A nanobody against the transcriptional repressor YtrA

The surface this nanobody covers on YtrA, an HTH-type transcriptional repressor from Lysinibacillus, consists mainly of an extended loop and the helix that follows it, with the amino terminus and a strand at its edges. All structures and outcomes described here are computed predictions, and none is a measurement.

Target sequence: MLPIQIDTNSPLLLYMQVGNQLIEQIAKGHIQDNEMLPSIRNMAQDIGINIHTVSKSYRELEKKAIIKMENRLKATVIARSNRRLDETQLHHLELSIKNMIMEAYVMGYSKKQIKQYITKVLDQVQ

Starting nanobody: EVQLVESGGGVVQPGGSLRLSCVASRIIYRLSVMAWYRQTPGNQRDWLATIDNDDDTGYADSVKGRFTVSRDNAKNTVYLQMNSLRPEDTALYYCRDYSGNYWGQGTLVTVSS

A model of the two together, with the target as the first chain:
Amino acid sequence: MLPIQIDTNSPLLLYMQVGNQLIEQIAKGHIQDNEMLPSIRNMAQDIGINIHTVSKSYRELEKKAIIKMENRLKATVIARSNRRLDETQLHHLELSIKNMIMEAYVMGYSKKQIKQYITKVLDQVQ
Amino acid sequence: EVQLVESGGGVVQPGGSLRLSCVASRIIYRLSVMAWYRQTPGNQRDWLATIDNDDDTGYADSVKGRFTVSRDNAKNTVYLQMNSLRPEDTALYYCRDYSGNYWGQGTLVTVSS
Repeated sequence: MLPIQIDTNSPLLLYMQVGNQLIEQIAKGHIQDNEMLPSIRNMAQDIGINIHTVSKSYRELEKKAIIKMENRLKATVIARSNRRLDETQLHHLELSIKNMIMEAYVMGYSKKQIKQYITKVLDQVQ
Repeated sequence: EVQLVESGGGVVQPGGSLRLSCVASRIIYRLSVMAWYRQTPGNQRDWLATIDNDDDTGYADSVKGRFTVSRDNAKNTVYLQMNSLRPEDTALYYCRDYSGNYWGQGTLVTVSS
């Protein structure tokens, strides 16, 4: 199994947990451009979760132009250089980043701490 | 724990062929969705090919048409057939089992005249 861990105690829905961890593996280079992913069926079997949950995760990744589904069977990672930019999705992403930074500051993190953490996370990206 | 073991590497001339094999160190561990990668010194591993449990395959553009991934379930073995080898194919080749997230130590392929 790809290092995907399901936490049934988490407030995140299972399909979000799968999707977020796949994004992390792609961002770290553990899953690469054009790489074929396990099928929805194989992934669901390996993780031990409902096939419809994995299907929803893969559909959400496809909507974000992170993966491509060929004939609804073969999932492949879209090369970073080839990903389409949806202006609405980009706007929502930028707003989410802004809101998380503002919230962290209000919660008591210093500007320096926030910058250092963002840098630390970016160092994990391939 | 489980380790994957690659074999079949060696020295070959340009245009030559090699077949790599991948097995699990524990006989009872059944290989699942498998991928092949290669790595040159100072670089990250590059994905080459994947074979799923239904024998559907995918290939990187750099090897498509020259490399073929396959499996033999009776032998619990996954293969990478490499044809029309080029000097740029020189690398350390790894297999990966997605189900257990296991890797091998790699087998060296050298393509030189």

Residues are numbered sequentially along each chain, without an antibody numbering scheme. Every substitution is in the nanobody, and each trial is compared with the current lead, initially the starting design.

1. The first trial combines G58Y, R96E and S99T. In CDR2, Gly58 grazes target Met36; in CDR3, Arg96 hydrogen-bonds to the backbone of target His30, and Ser99 to target Asp46. Predicted binding is reduced, and the set is dropped. The variant cannot be placed reliably, so its contacts are unknown. Glu96 may be repelled by target Glu35, but no substitution can be singled out.

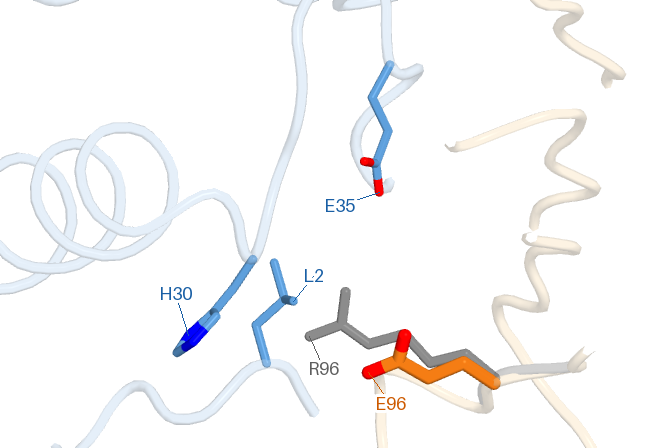
R96E overlaid on the earlier pose, with the old side chain gray, the new one orange, and target Leu2, His30 and Glu35 blue. Each close-up shows one of several predicted models, with close polar atoms joined by dashes; some don't hold up in repeat predictions, and the text doesn't count them.

2. T50N and D56E in CDR2 accompany N101K in CDR3. Thr50 rests against target Met36, Asp56 brushes it, and Asn101 lies against target Met1. This variant is less likely to bind, by the model, and is discarded. No dependable complex emerges. One possibility is that the more polar Asn50 suits the methionine poorly.

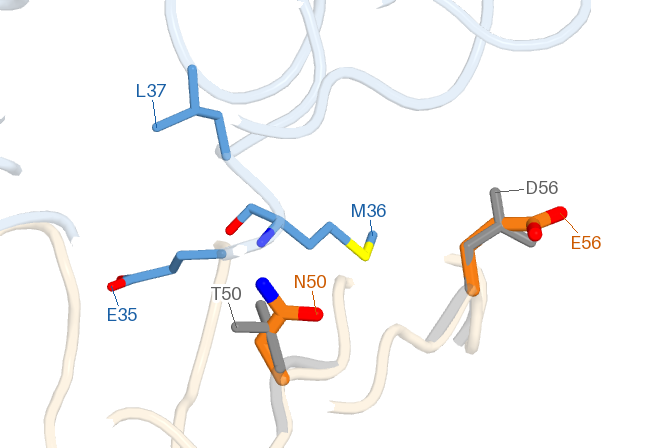
T50N and D56E overlaid on the earlier pose, beside target Glu35, Met36 and Leu37.

3. S32G alters a CDR1 residue with no steady target contact, while Y98W replaces a CDR3 tyrosine that hydrogen-bonds to target Glu35 and leans on Pro38. Predicted binding is improved, and the variant becomes the current lead. Trp98 keeps both interactions and adds target Pro3 and Ile31, while Gly32 makes no lasting contact. The larger indole plausibly covers more nonpolar surface while still donating a hydrogen bond, though an indirect contribution from Gly32 remains possible.

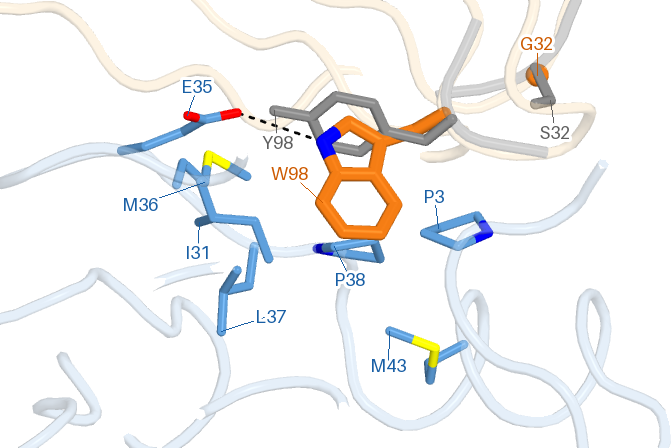
Y98W and S32G, with target Pro3, Ile31, Glu35, Pro38 and Met43.

4. T57Q changes a CDR2 residue whose backbone hydrogen-bonds to target Lys74. Predicted binding is essentially unchanged, so the current lead keeps threonine. Gln57 makes the same bond, as might be expected of a main-chain interaction.

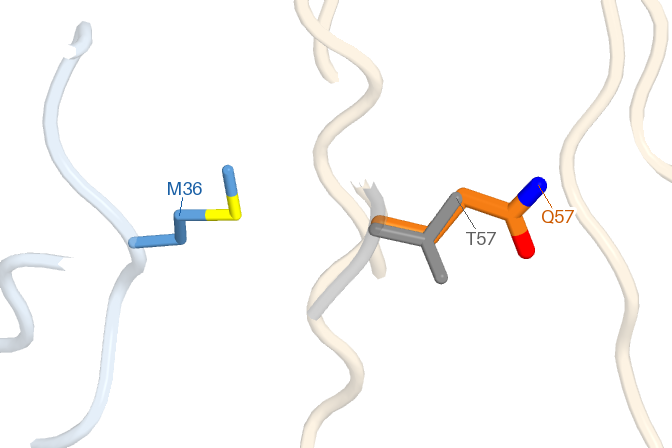
T57Q near target Met36.

5. Y29R and V33T in CDR1 are joined by S99Y. Tyr29 has no steady contact, Val33 sits against target Pro38 and Asn42, and Ser99 hydrogen-bonds to target Asp46. Predicted binding is greatly improved, and all three enter the current lead. Arg29 forms a salt bridge with target Asp46 and hydrogen-bonds to the backbone of Gln45 and Asp46. Tyr99 lies across target Leu2, Pro3, Asp46 and Ile47 and bonds to the backbone of Ile4. Thr33 retains the Pro38 contact. The nanobody's Arg30 also pairs with Asp46, while its Asn53 loses packing against Asn42. Charge pairing and aromatic burial probably both contribute, in unknown shares.

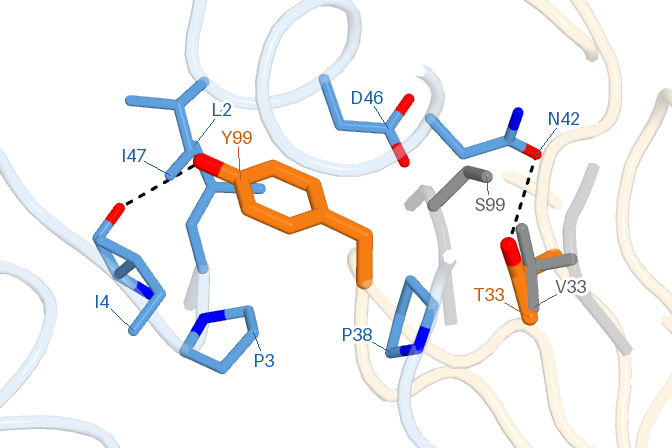
S99Y and V33T, with target Leu2, Pro3, Ile4, Pro38, Asn42, Asp46 and Ile47.

6. R29T and Y99N replace the arginine paired with target Asp46 and the tyrosine spanning the target's amino terminus and helix. Together they are predicted to be harmful, and neither is kept. Thr29 makes no steady contact, and Asn99 reaches only Asp46. The nanobody also loses Arg30's salt bridge and Arg96's bond to target His30, although Asp52 and Asn101 gain packing. The shorter side chains seem unable to span these gaps.

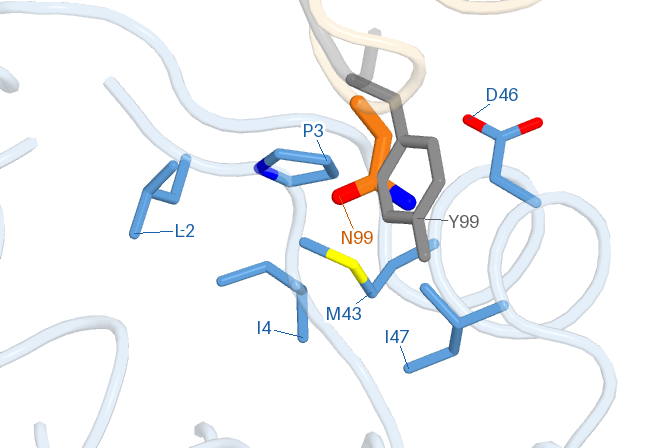
Y99N, with target Leu2, Pro3, Ile4, Asp46 and Ile47.

7. Next come R30A, T33I and G58W. Arg30 in CDR1 hydrogen-bonds to target Gln45, lies along it and pairs with Asp46. Thr33 contacts target Pro38, and Gly58 skims target Met36 and Lys74. The model finds this variant much less likely to bind, and the current lead stands. Without a trustworthy pose, lost charge at position 30 and crowding at 33 or 58 are only candidate explanations.

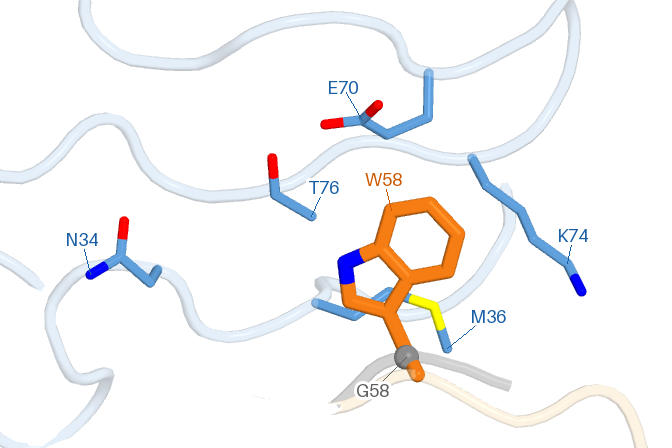
G58W, with target Asn34, Met36, Glu70, Lys74 and Thr76.

8. R30S, T57P and W98Y are tried together. Arg30 engages target Gln45 and Asp46, Thr57 bonds to target Lys74, and Trp98 nestles among target Ile31, Leu37, Pro38 and Met43 while bonding to Glu35. Predicted binding is sharply reduced, and the variant is set aside. Pro57 preserves the backbone bond, but Ser30 loses touch, and Tyr98 contacts only Glu35 and Pro38. The nanobody's Asp52 and Asp54 gain bonds to target Ser39, while Asn53 and Tyr99 lose theirs to target Asn42 and Ile4. The smaller ring and missing charge are the likeliest causes.

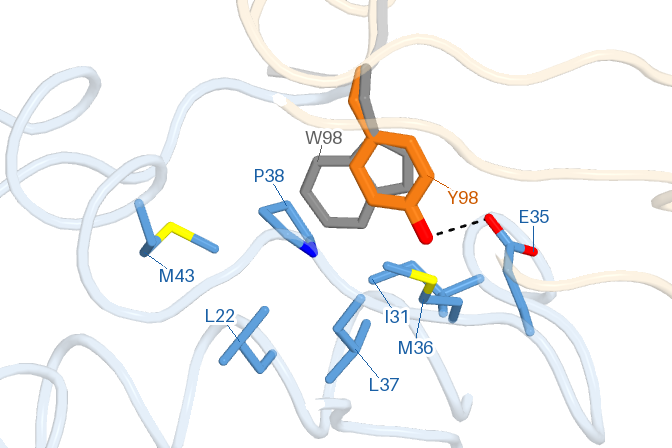
W98Y, with target Ile31, Glu35, Leu37, Pro38 and Met43.

9. This trial makes D54T, W98K and N101G. Asp54 in CDR2 forms a salt bridge with target Arg41, Trp98 occupies the nonpolar patch beside target Glu35, and Asn101 just reaches target Met1. The combination is predicted to be very harmful and is not adopted. Its placement is uncertain. Lysine could pair with Glu35 but would probably replace the indole's broad face poorly, and the lost Asp54 charge may also matter.

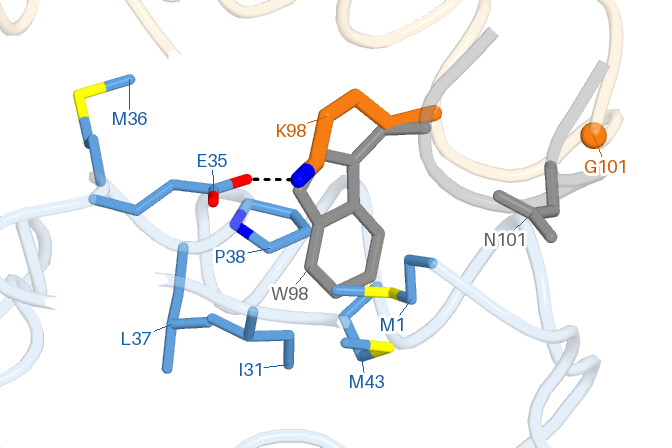
W98K and N101G, with target Met1, Ile31, Glu35, Leu37, Pro38 and Met43.

10. R30N changes the arginine facing target Gln45 and Asp46, and D52S changes a CDR2 residue lightly touching target Met36, Ser39 and Asn42. Predicted binding is strongly reduced, leaving the current lead in place. Asn30 has no steady partner, and Ser52 only grazes Met36 and Asn42. Losing the arginine is the visible change, but Asp52 may matter more than its light contacts suggest.

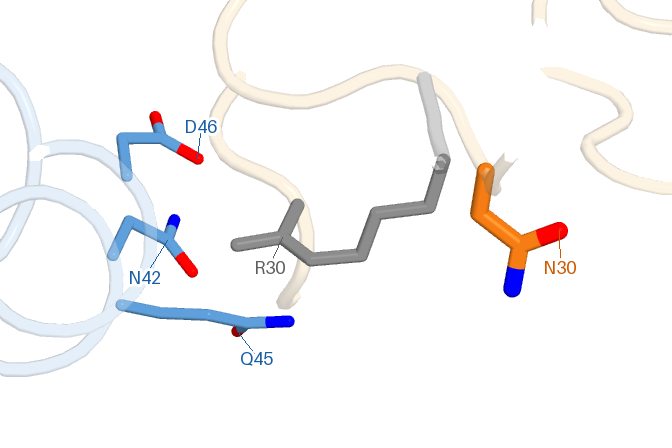
R30N, with target Asn42, Gln45 and Asp46.

11. T50V and G58D both lie by target Met36, which Thr50 presses against and Gly58 brushes, along with Lys74. The pair is far less likely to bind, by the model, and is abandoned. No reliable arrangement is found. Valine keeps threonine's shape but lacks its hydroxyl, and aspartate adds bulk and charge beside the methionine; either could be responsible.

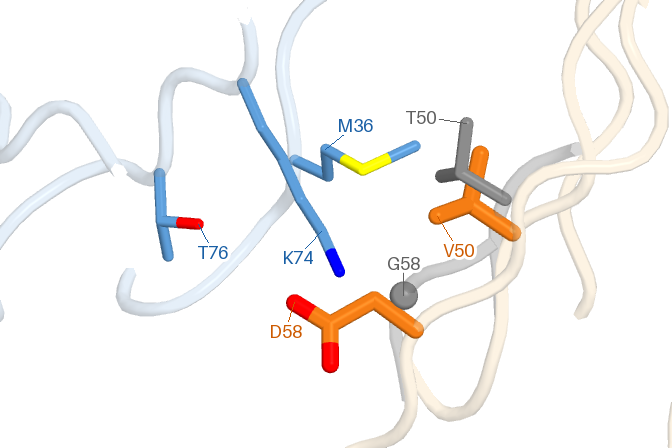
G58D and T50V, with target Met36, Lys74 and Thr76.

12. R30S and W98Y return, now with G58S. Arg30 holds target Gln45 and Asp46, Trp98 covers the patch around target Pro38, and Gly58 borders target Met36 and Lys74. Predicted binding is greatly reduced, and nothing is carried forward. The model cannot settle on a complex. Since trial 8 shares two of these substitutions and also fares much worse than the current lead, the loss cannot be assigned to Ser58.

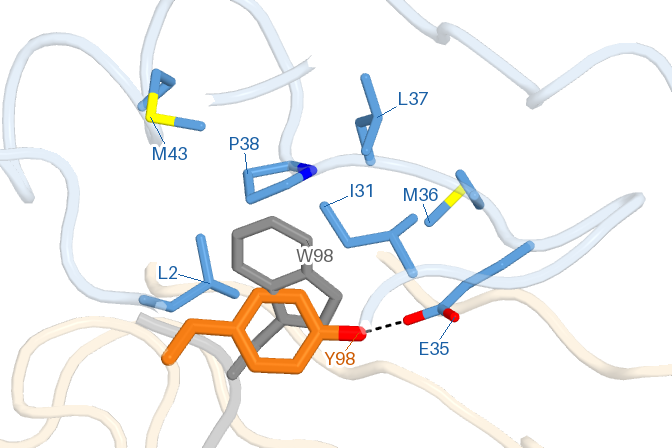
W98Y, with target Leu2, Ile31, Glu35, Leu37, Pro38 and Met43.

13. R29Q and R30T replace both arginines that engage target Gln45 and Asp46. The change is predicted to be harmful, so the arginines stay. Neither new residue holds a steady contact, and the nanobody's Tyr99 loses its bond to target Ile4. Neutral polar groups appear to be poor substitutes at this acidic site.

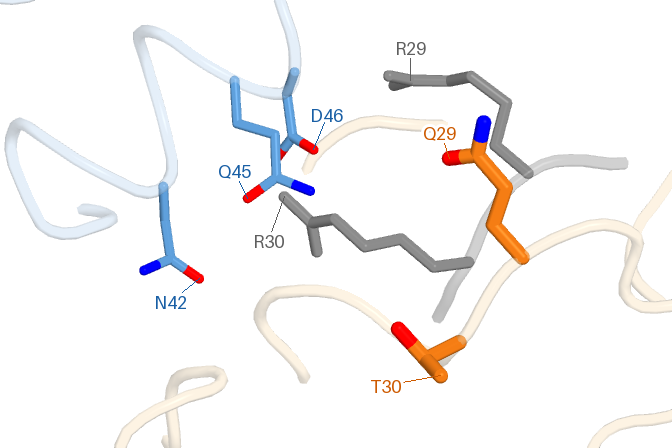
R30T and R29Q, with target Asn42, Gln45 and Asp46.

14. R29K alone changes the residue that pairs with target Asp46 and bonds to the backbone of Gln45 and Asp46. Predicted binding is reduced, and the current lead retains arginine. Lys29 finds no lasting partner, and the nanobody's Arg30 loses its salt bridge, though Asp52 and Asn53 gain packing. Positive charge alone seems insufficient: arginine's longer reach and flat, branched hydrogen-bond donor probably matter.

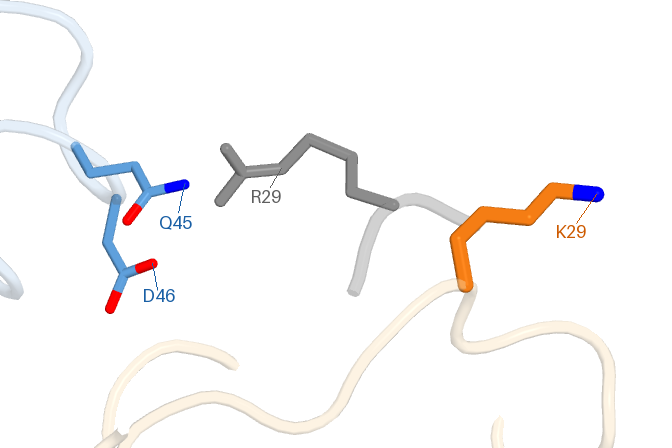
R29K, with target Gln45 and Asp46.

15. G100P replaces a CDR3 glycine in faint contact with target Met1 and Leu2. It is predicted to be helpful and joins the current lead. Pro100 adds only a light touch on target Pro3, while the nanobody loses Arg30's salt bridge to target Asp46 and Arg96's bond to target His30. The contacts do not explain the gain. Proline may stiffen the loop carrying Trp98 and Tyr99.

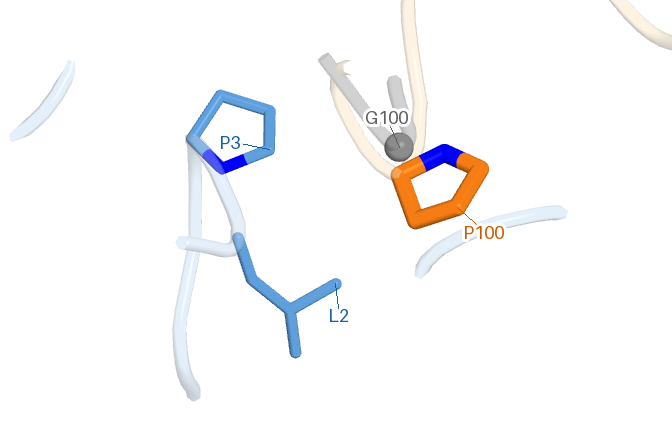
G100P, with target Leu2 and Pro3.

16. D56F changes a CDR2 residue that grazes target Met36, and R96T removes an arginine now paired with target Glu35. The variant is less likely to bind, by the model, and is not retained. Phe56 settles against target Met36 and Leu73, but Thr96 has no steady contact. The nanobody's Asn53 and Trp98 gain contacts, while Thr33 and Thr50 lose hydrogen bonds to target Asn42 and the Met36 backbone, and Tyr37 loses packing against Glu35. The added nonpolar contact apparently fails to offset these losses.

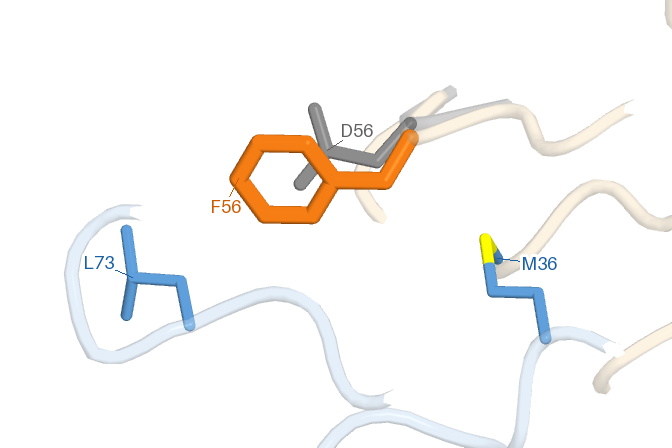
D56F, with target Met36 and Leu73.

The best design is that of trial 15, carrying Y29R, S32G, V33T, Y98W, S99Y and G100P. Its predicted binding is greatly improved over the start, and its interface is modelled with confidence.

Final nanobody: EVQLVESGGGVVQPGGSLRLSCVASRIIRRLGTMAWYRQTPGNQRDWLATIDNDDDTGYADSVKGRFTVSRDNAKNTVYLQMNSLRPEDTALYYCRDWYPNYWGQGTLVTVSS

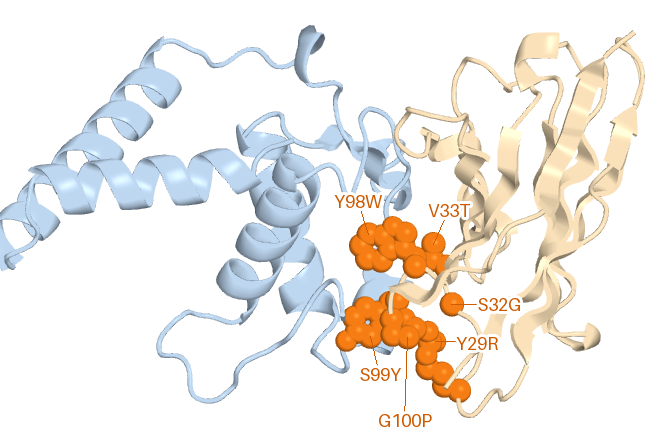
The final complex, with the target pale blue, the nanobody pale orange and the side chains that differ from the start as orange spheres.

Against this target, the predictions favor large aromatics in CDR3 with arginines at the acidic sites. Nanobody position 98 suits tryptophan, which covers target Pro3, Ile31, Pro38 and Met43. Position 99 suits tyrosine, which spans target Leu2, Pro3, Asp46 and Ile47 and bonds to the Ile4 backbone. Proline is favored at 100. Target Asp46 is best met by Arg29, for which even lysine falls short, and target Glu35 by Arg96.

The nanobody's framework residues Tyr37, Arg45 and Trp47 hold the target loop from Gln32 to Met36, though they were never varied. Thr33 and Thr50 combine compact packing with hydrogen bonds to target Asn42 and the Met36 backbone. Position 57 bonds through its main chain and tolerates glutamine.

The predictions discourage smaller side chains at 98 and 99 and removal of the arginines at 29 and 96. They also caution against replacing Arg30, Thr50 or Gly58, although Arg30 has no firm contact in the final model. Apart from position 29, these warnings rest on combined substitutions, so the cost of each alone remains uncertain.